# Substitutions in a minibinder against cell wall protein PhiA

The target is cell wall protein PhiA from Hypocreomycetidae.

Target sequence: MKFSGLLSLLPLAVAAPAPAATEAPQPDVFSIMSLRSASPIHFGQVSAALGNFFIHLAAPNATCEGDAAGPSAYFQLEDGALVLYSTDGPRQQAYVDRSGMGQGNFGYTTDPTNPPRNGEVTGWAINEAGNLVFDGSEGLLACPNSIDGAWSLWVSAGVTNPGGNEGCLGFSARTIGIDEPASCTYTS

Starting binder, a 63-residue minibinder and the first template: QTLEEIKQELIKSFYEQLEKVKKNPNDEVDRRLLKFLLRKIIEFFPKDEEARKVYNKHKSILQ

This is the structural model for those sequences.
């Protein structure tokens, strides 16, 4: 009884089937580009500073390892939570406050600080188009005339002028994977 | 819209703005937009060969 030569060397057309995915690690850290054609925020970068998110904030003043500190923030998704990427820093987790007082406030805490009472910390995903969504919707808004002329970010809560801000624009938050992301701690 | 399509749109926008600035070089707003577009090409696609070639060819603009 010999099995040799028969089946023993089906060389595994194991064709390591998903190998393309395994031969090169897929980056799970991303930056965000704002897309809204014919607008001031088209091709913008999302930054994190002072507990909030911005487009066109030139100097977020993040503390980063090395010299890789550009204006972009780097993100990860963790079980529906949106988290700022850091290897050794405190956890910085996004929240959305869609309550009547919050009006779609989109910010982040720095551990050990808790989000506002009505802050939602889960519901983030990347859709099939590669866009960041909250609660299944591309409901991100950018509102002009914030710090240093930047645009502050909000999540739509059905409020026309969130936080009293006029001239807000919707945009697609296109995620772009980063192979070698800077590890940063963002300001509070 | 794929990342390749976004990259191509960004590069196309850069070259369109470059031609606009060449025709009217004194418009400071147009020159700021030109610099902005060149910076975004390399910031979002830093390891892409086409993006690197565009950036390296035109990076003197940032000066």
């Amino acid at each position: 009884m010999k099995f040799s030569g028969l089946l023993s060397l089906l060389p595994l057309a194991v064709a390591a089937p998903a190998p393309a995915a395994t031969e090169a690690p897929q980056p799970d850290v991303f930056s965000i580009m704002s897309l809204r054609s014919a607008s001031p925020i088209h091709f913008g970068q999302v930054s994190a500073a002072l507990g909030n998110f911005f487009i066109h904030l030139a100097a977020p003043n993040a503390t980063c390892e090395g010299d890789a500190a550009g204006p972009s923030a780097y993100f990860q998704l963790e079980d529906g939570a949106l988290v700022l990427y850091s290897t050794d820093g405190p956890r910085q987790q996004a929240y959305v406050d869609r309550s009547g007082m919050g009006q779609g406030n989109f910010g982040y805490t720095t551990d050990p600080t808790n989000p506002p009472r009505n802050g939602e910390v889960t519901g983030w995903a990347i859709n099939e188009a590669g866009n960041l969504v909250f609660d299944g919707s591309e409901g991100l808004l950018a509102c002009p005339n914030s710090i240093d002329g930047a645009w502050s970010l909000w999540v739509s809560a059905g409020v026309t002028n969130p936080g009293g801000n006029e001239g807000c624009l919707g945009f697609s938050a296109r995620t772009i994977g980063i192979d070698e992301p800077a590890s940063c701690t963002y300001t509070s | 819209q794929t990342l390749e399509e976004i990259k191509q749109e960004l590069i196309k926008s850069f070259y369109e703005q470059l031609e606009k600035v060449k025709k009217n070089p004194n418009d400071e707003v147009d020159r700021r937009l030109l610099k902005f577009l060149l910076r975004k090409i390399i910031e979002f696609f830093p390891k892409d060969e086409e993006a690197r070639k565009v950036y390296n060819k035109h990076k003197s603009i940032l000066q």

All structures and effects described here are computed, and none has been confirmed by experiment.

1. The first design carries F44S. In helix 2 of the binder, Phe44 rests against target residues Ile32, Met33, Gly44, Gln45 and Ile176. With F44S, the predicted hold on the target loosens sharply, and no reliable bound arrangement emerges. A small polar serine probably cannot cover this largely nonpolar patch as the ring does. The template keeps Phe44.

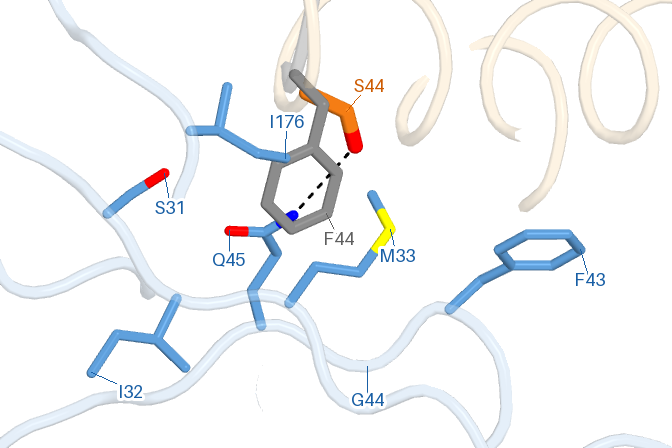
F44S near target Ile32, Met33, Gln45 and Ile176, with the old side chain gray, the new one orange and target residues blue. Only one of the repeated predictions is pictured each time, with dashes for its possible hydrogen bonds; the text counts only contacts that most of the models share.

2. E9D shortens a helix 1 glutamate that hydrogen-bonds to the target's His42 and leans on its Phe43. The variant shows essentially no change in predicted affinity. Asp9 loses the hydrogen bond and only grazes Phe43, which suggests that the bond contributes little. The template is unchanged.

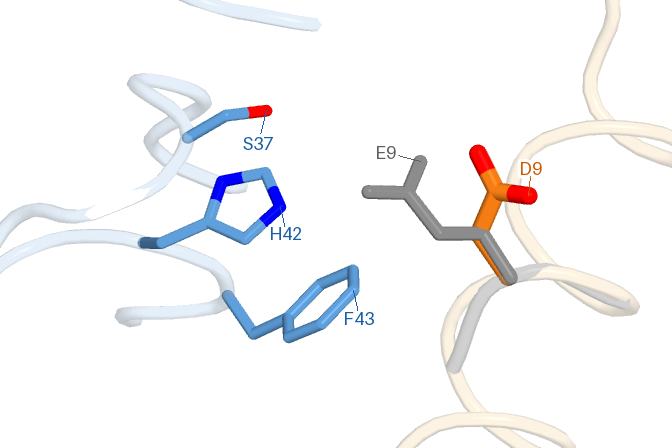
E9D beside target His42 and Phe43.

3. K47D reverses the charge of a binder loop residue that forms a salt bridge with target Glu180. Variant and template are predicted to bind about equally. Asp47 sits near the like charges of target Asp179 and Glu180, but hydrogen-bonds to the Asp179 backbone, while binder Phe45 and Pro46 reach target Ile176 and Ile178. These gains may offset the repulsion, or the salt bridge may simply be worth little. Lys47 stays.

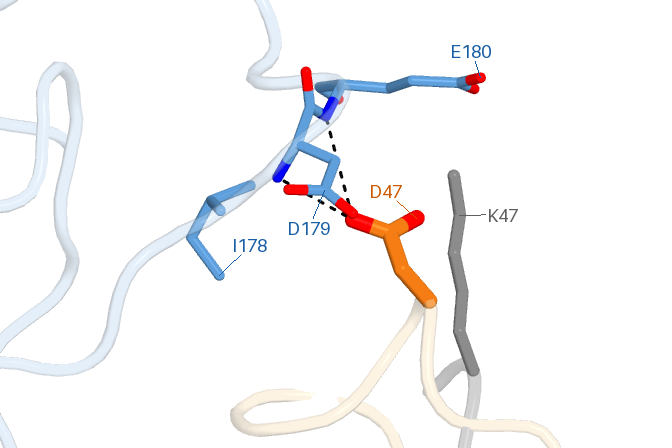
K47D beside target Ile178, Asp179 and Glu180.

4. L33Y replaces a helix 2 leucine that has no steady contact with the target. The result is a predicted gain in binding over the template. Tyr33 only brushes target Phe43, so the contacts do not readily explain the improvement. This design becomes the template.

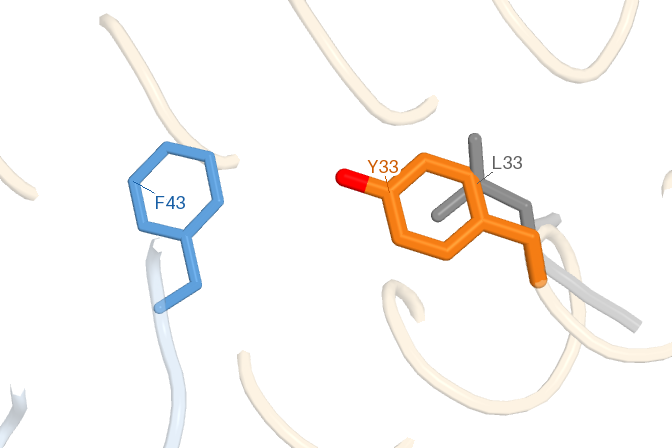
L33Y near target Phe43.

5. Q1M+F44L+K47T alters Gln1, which makes a backbone hydrogen bond with target Arg174, along with Phe44 on its nonpolar patch and Lys47 opposite target Glu180. The combination is predicted to impair binding. The binder shifts: Met1 meets target His42, Leu44 keeps only Ile176, and Thr47 has no lasting partner. Binder Leu3 and Ile6 also lose contacts, although others form around target Phe43 and Met33. Poorer coverage by Leu44 is a plausible cause, but the substitutions are not separated here. None is kept.

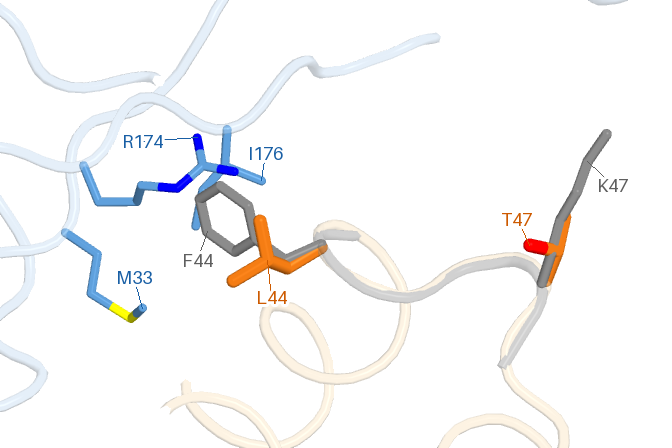
F44L and K47T with target Met33, Arg174 and Ile176, the old binder superimposed on the new pose.

6. T2S trims a residue in the binder's opening loop that lies just within reach of target Arg174. The modelled grip on the target is about the same. Ser2 is equally peripheral, so the missing methyl group probably has little to do at the interface. Binder Lys40 also loses touch with target Gln45. The template keeps Thr2.

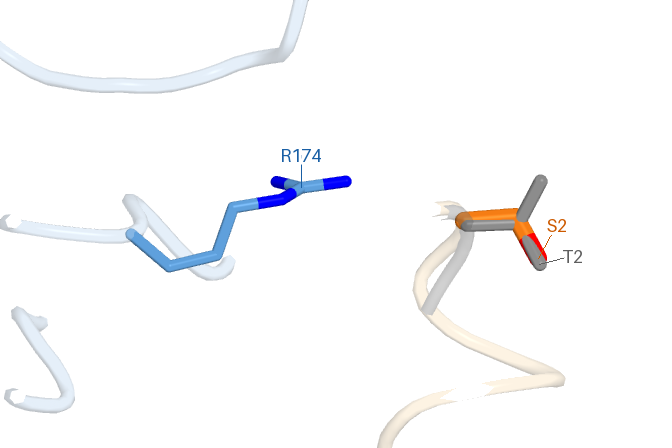
T2S near target Arg174.

7. L10Y+F36M+K47R changes Leu10 in helix 1, which contacts target Phe43, Phe36 in helix 2, which contacts Phe43 and His56, and the salt-bridging Lys47. Predicted affinity suffers a large loss, and the binder finds no dependable placement. Arginine preserves the positive charge, so suspicion falls more on the other positions. A bulky tyrosine may crowd the space beside target Phe43, though this is not isolated. The design is dropped.

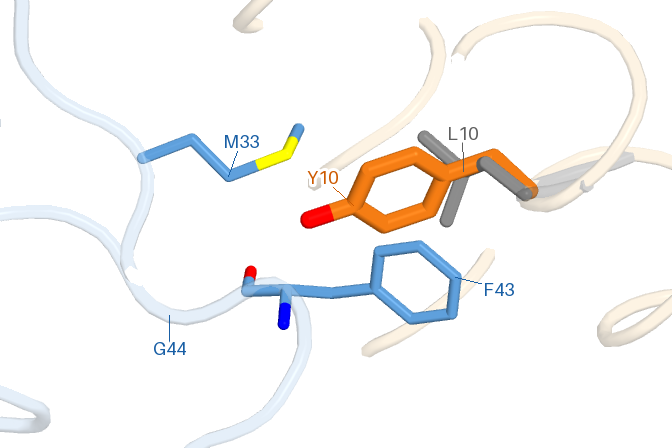
L10Y near target Met33, Phe43 and Gly44, the variant superimposed on the earlier pose.

8. L10E+F36M+K40P alters the same Leu10 and Phe36, plus Lys40, which lies against target Gln45 from helix 2. This variant is predicted to bind far more weakly than the template. Glu10 still meets target Phe43, Met36 keeps only His56, and Pro40 touches Gln45. Contact alone is evidently not enough: a carboxylate is a poor partner for a nonpolar ring, and proline tends to disrupt a helix. Either could explain the loss, and Met36 may contribute. The template stands.

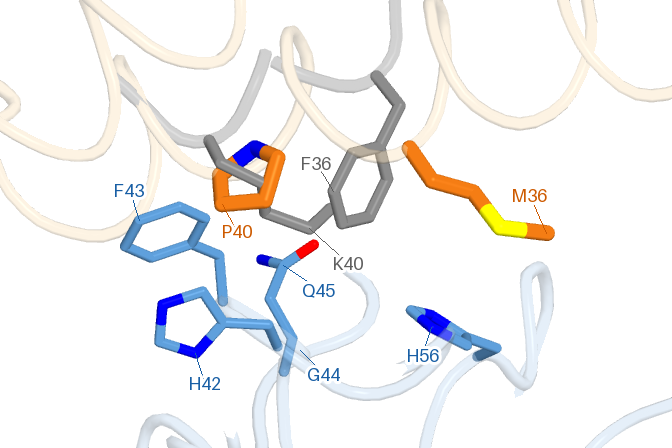
F36M and K40P near target Phe43, Gln45 and His56.

9. K12Q+F36N+E43G changes Lys12, a helix 1 residue with no steady target contact, Phe36, and Glu43, which skims target Gln45, Gly70 and Pro71 from helix 2. Predicted binding is at parity with the template. Gln12 and Asn36 make no persistent contacts, and Gly43 is only marginally near target Ile178. Binder Lys40 gains a hydrogen bond to the target's Phe43 backbone, which may compensate. The ring at binder position 36 thus appears dispensable in this setting. The substitutions are not carried forward.

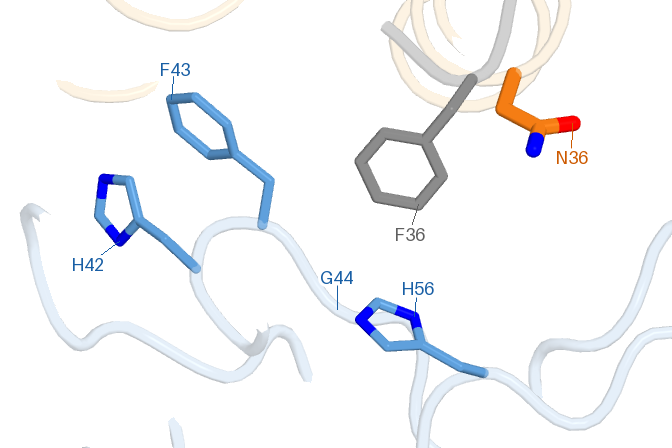
F36N near target His42, Phe43 and His56.

10. E9D+D27N+K40S changes Glu9 beside target His42 and Phe43, the non-contacting loop residue Asp27, and Lys40 beside target Gln45. Together they are predicted to improve binding. Ser40 hydrogen-bonds to the target's Phe43 backbone and to Gln45, Asp9 rests on Phe43, and Asn27 remains out of contact. Binder Ser13 now reaches Phe43, and binder Arg32 bonds to the backbones of target His56 and Asp148. A short polar residue at position 40 may let helix 2 settle closer. E9D alone was neutral earlier, which favors this reading without isolating K40S. This design becomes the template.

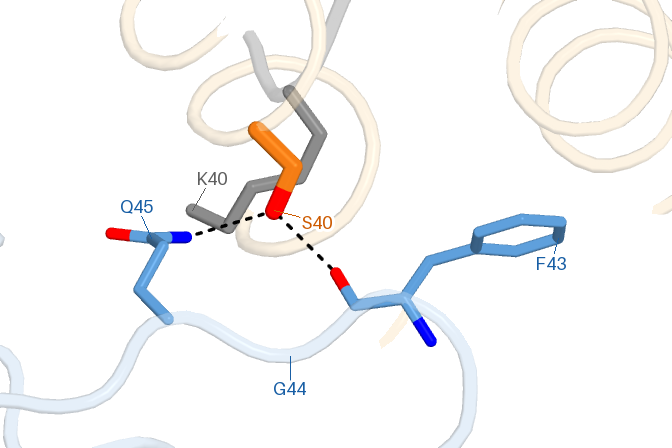
K40S beside target Phe43, Gly44 and Gln45.

11. D9E+S40R+F44Q restores Glu9 next to target Phe43 and replaces both the hydrogen-bonding Ser40 and Phe44, whose patch now includes target Ser31. The predicted hold on the target becomes much looser. Glu9 regains target His42, and Arg40 bonds to the backbones of target Phe43 and Gly44, but Gln44 retains only Met33 and Ile176. The binder moves, and its Arg32 and Ser13 lose their new contacts. Extra hydrogen bonds seem unable to replace the ring's nonpolar coverage, although the bulk of Arg40 may also matter. The template is retained.

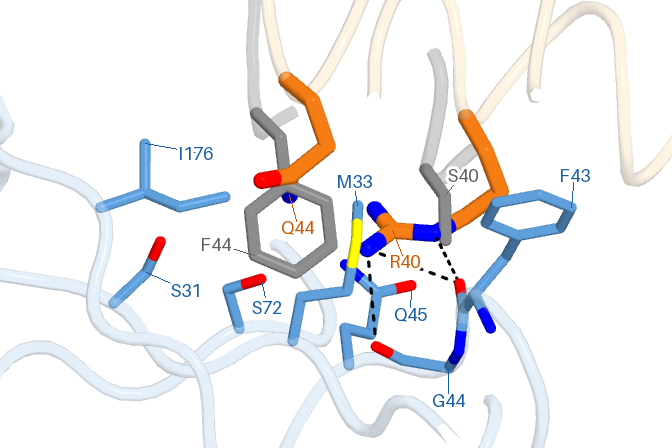
F44Q and S40R near target Met33, Phe43, Gly44, Gln45 and Ile176.

12. R39L+E43W+K47I removes three charges from the binder. In the current template, Arg39 in helix 2 bonds to the target's Ala58 backbone, Glu43 lies along target Ala69 to Pro71 and bonds to Ser72, and Lys47 pairs with Glu180. Computed affinity shows no real change. Trp43 hydrogen-bonds to target Ser31 and Ser72 and spreads over Gln45, Gly70 and Tyr74. Leu39 scarcely reaches Gln45, Ile47 has no steady partner, and binder Ser40 loses its Gln45 bond. The tryptophan's broader surface may balance these losses. The template stays as it is.

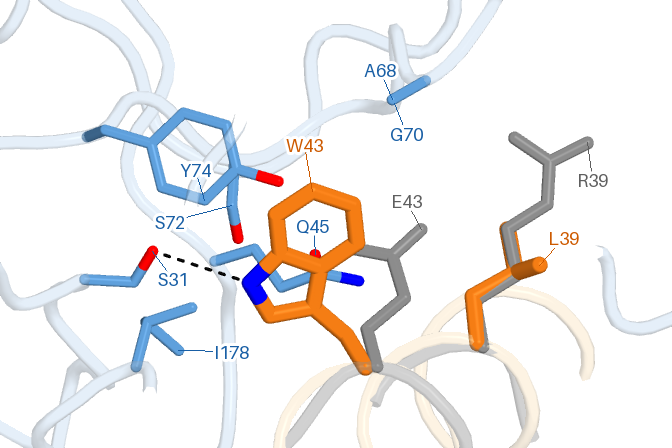
E43W and R39L near target Ser31, Gln45, Ser72 and Tyr74, the old binder superimposed on the new pose.

13. D9A removes the carboxylate from the helix 1 residue that leans on target Phe43. The variant is expected to bind about as well as the template. Ala9 still touches the ring, so this contact apparently needs neither length nor charge. Asp9 remains in the template.

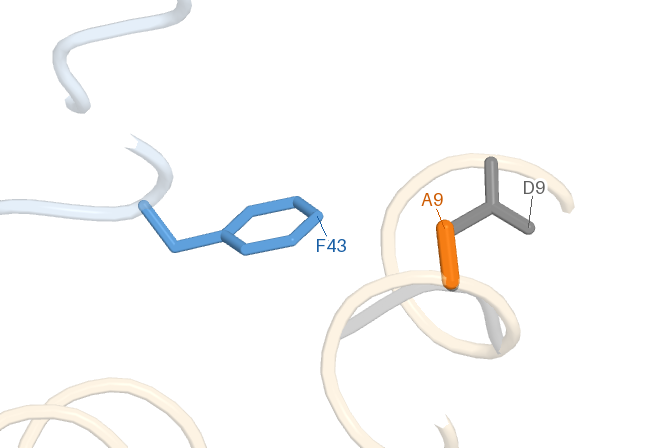
D9A beside target Phe43.

14. F36I replaces a ring that now lies against target His56, Leu57 and Ala58, while the residue's backbone bonds to target Gln45. Predicted binding is level with the template. Ile36 preserves the backbone bond and the His56 contact, and binder Arg39 trades its Ala58 bond for contact with target Pro71. The ring's additional reach seems to add little. Phe36 is kept.

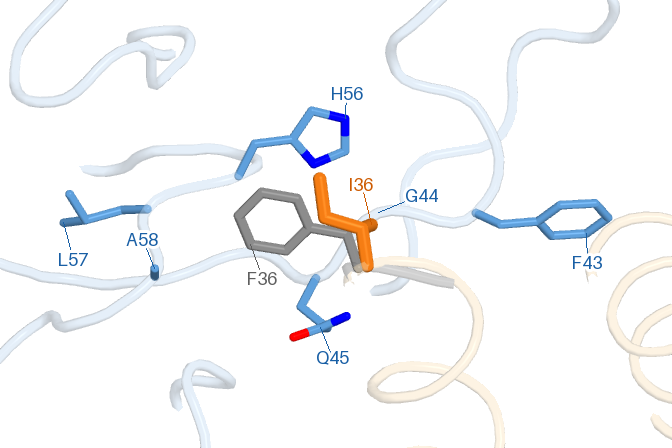
F36I near target Gln45, His56, Leu57 and Ala58.

15. R32A+Y33R+F36L changes three helix 2 residues: Arg32, bonded to the backbones of target His56 and Asp148, Tyr33, which now bonds to the target's His42 backbone and touches His56, and Phe36, also against His56. The combination hardly moves predicted binding. Ala32 makes no steady contact, Arg33 bonds to the backbones of target Pro40 and His42, and Leu36 keeps His56. Binder Glu43 gains a bond to target Tyr74. Like tyrosine, arginine offers a long reach and a hydrogen-bond donor, which may be what suits position 33. The template is unchanged.

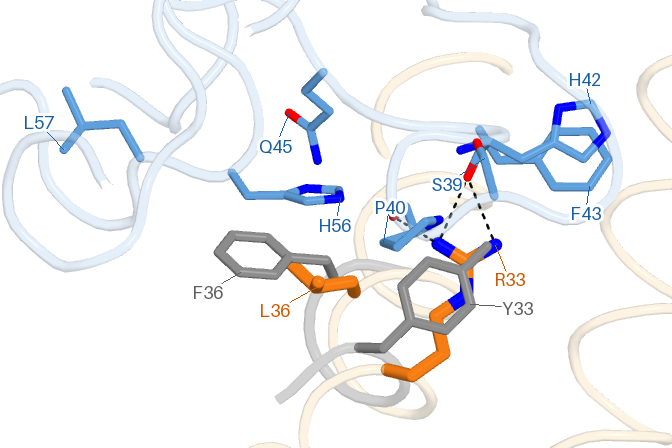
Y33R and F36L near target Pro40, His42 and His56.

The best design overall is design 10, which carries E9D+D27N+L33Y+K40S relative to the start. It is predicted to bind far better than the starting binder, with a confidently modelled interface.

Final sequence: QTLEEIKQDLIKSFYEQLEKVKKNPNNEVDRRYLKFLLRSIIEFFPKDEEARKVYNKHKSILQ

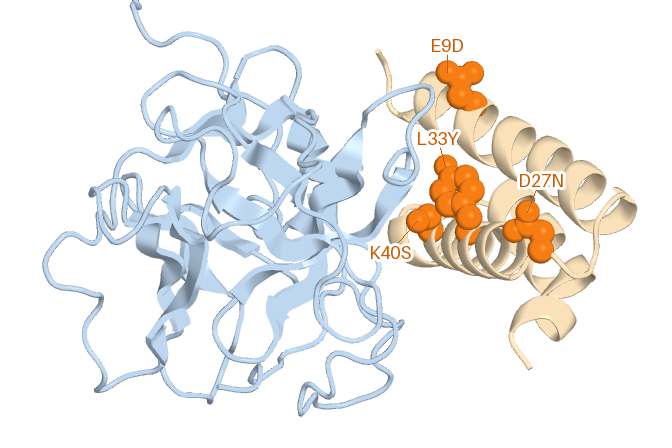
The final complex, with the target pale blue, the binder pale orange and the side chains that differ from the start as orange spheres.

For this target, the predictions favor a large aromatic side chain at binder position 44, covering the patch around target Ile32, Met33 and Ile176. Every design that replaces Phe44 fares worse, though only serine is tested alone. Binder Leu10 and Leu37 supply nonpolar contact with target Phe43. Binder Leu3 and Ile6 reach target Ile176, Met33 and Arg174, but like Leu37 they are never varied.

Along helix 2, the predictions favor tyrosine over leucine at position 33, and arginine is tolerated there in combination. They also favor, less directly, a small hydrogen-bonding residue at position 40, facing the target's Phe43 backbone and Gln45. Binder positions 2, 9, 36 and 47 accept some substitutions with little effect, and the salt bridge to target Glu180 appears optional.

The clearest thing to avoid is a smaller or polar residue at binder position 44. Tyrosine or glutamate at 10, methionine at 36, and proline or arginine at 40 also deserve caution, since they appear only in combinations predicted to bind much more weakly.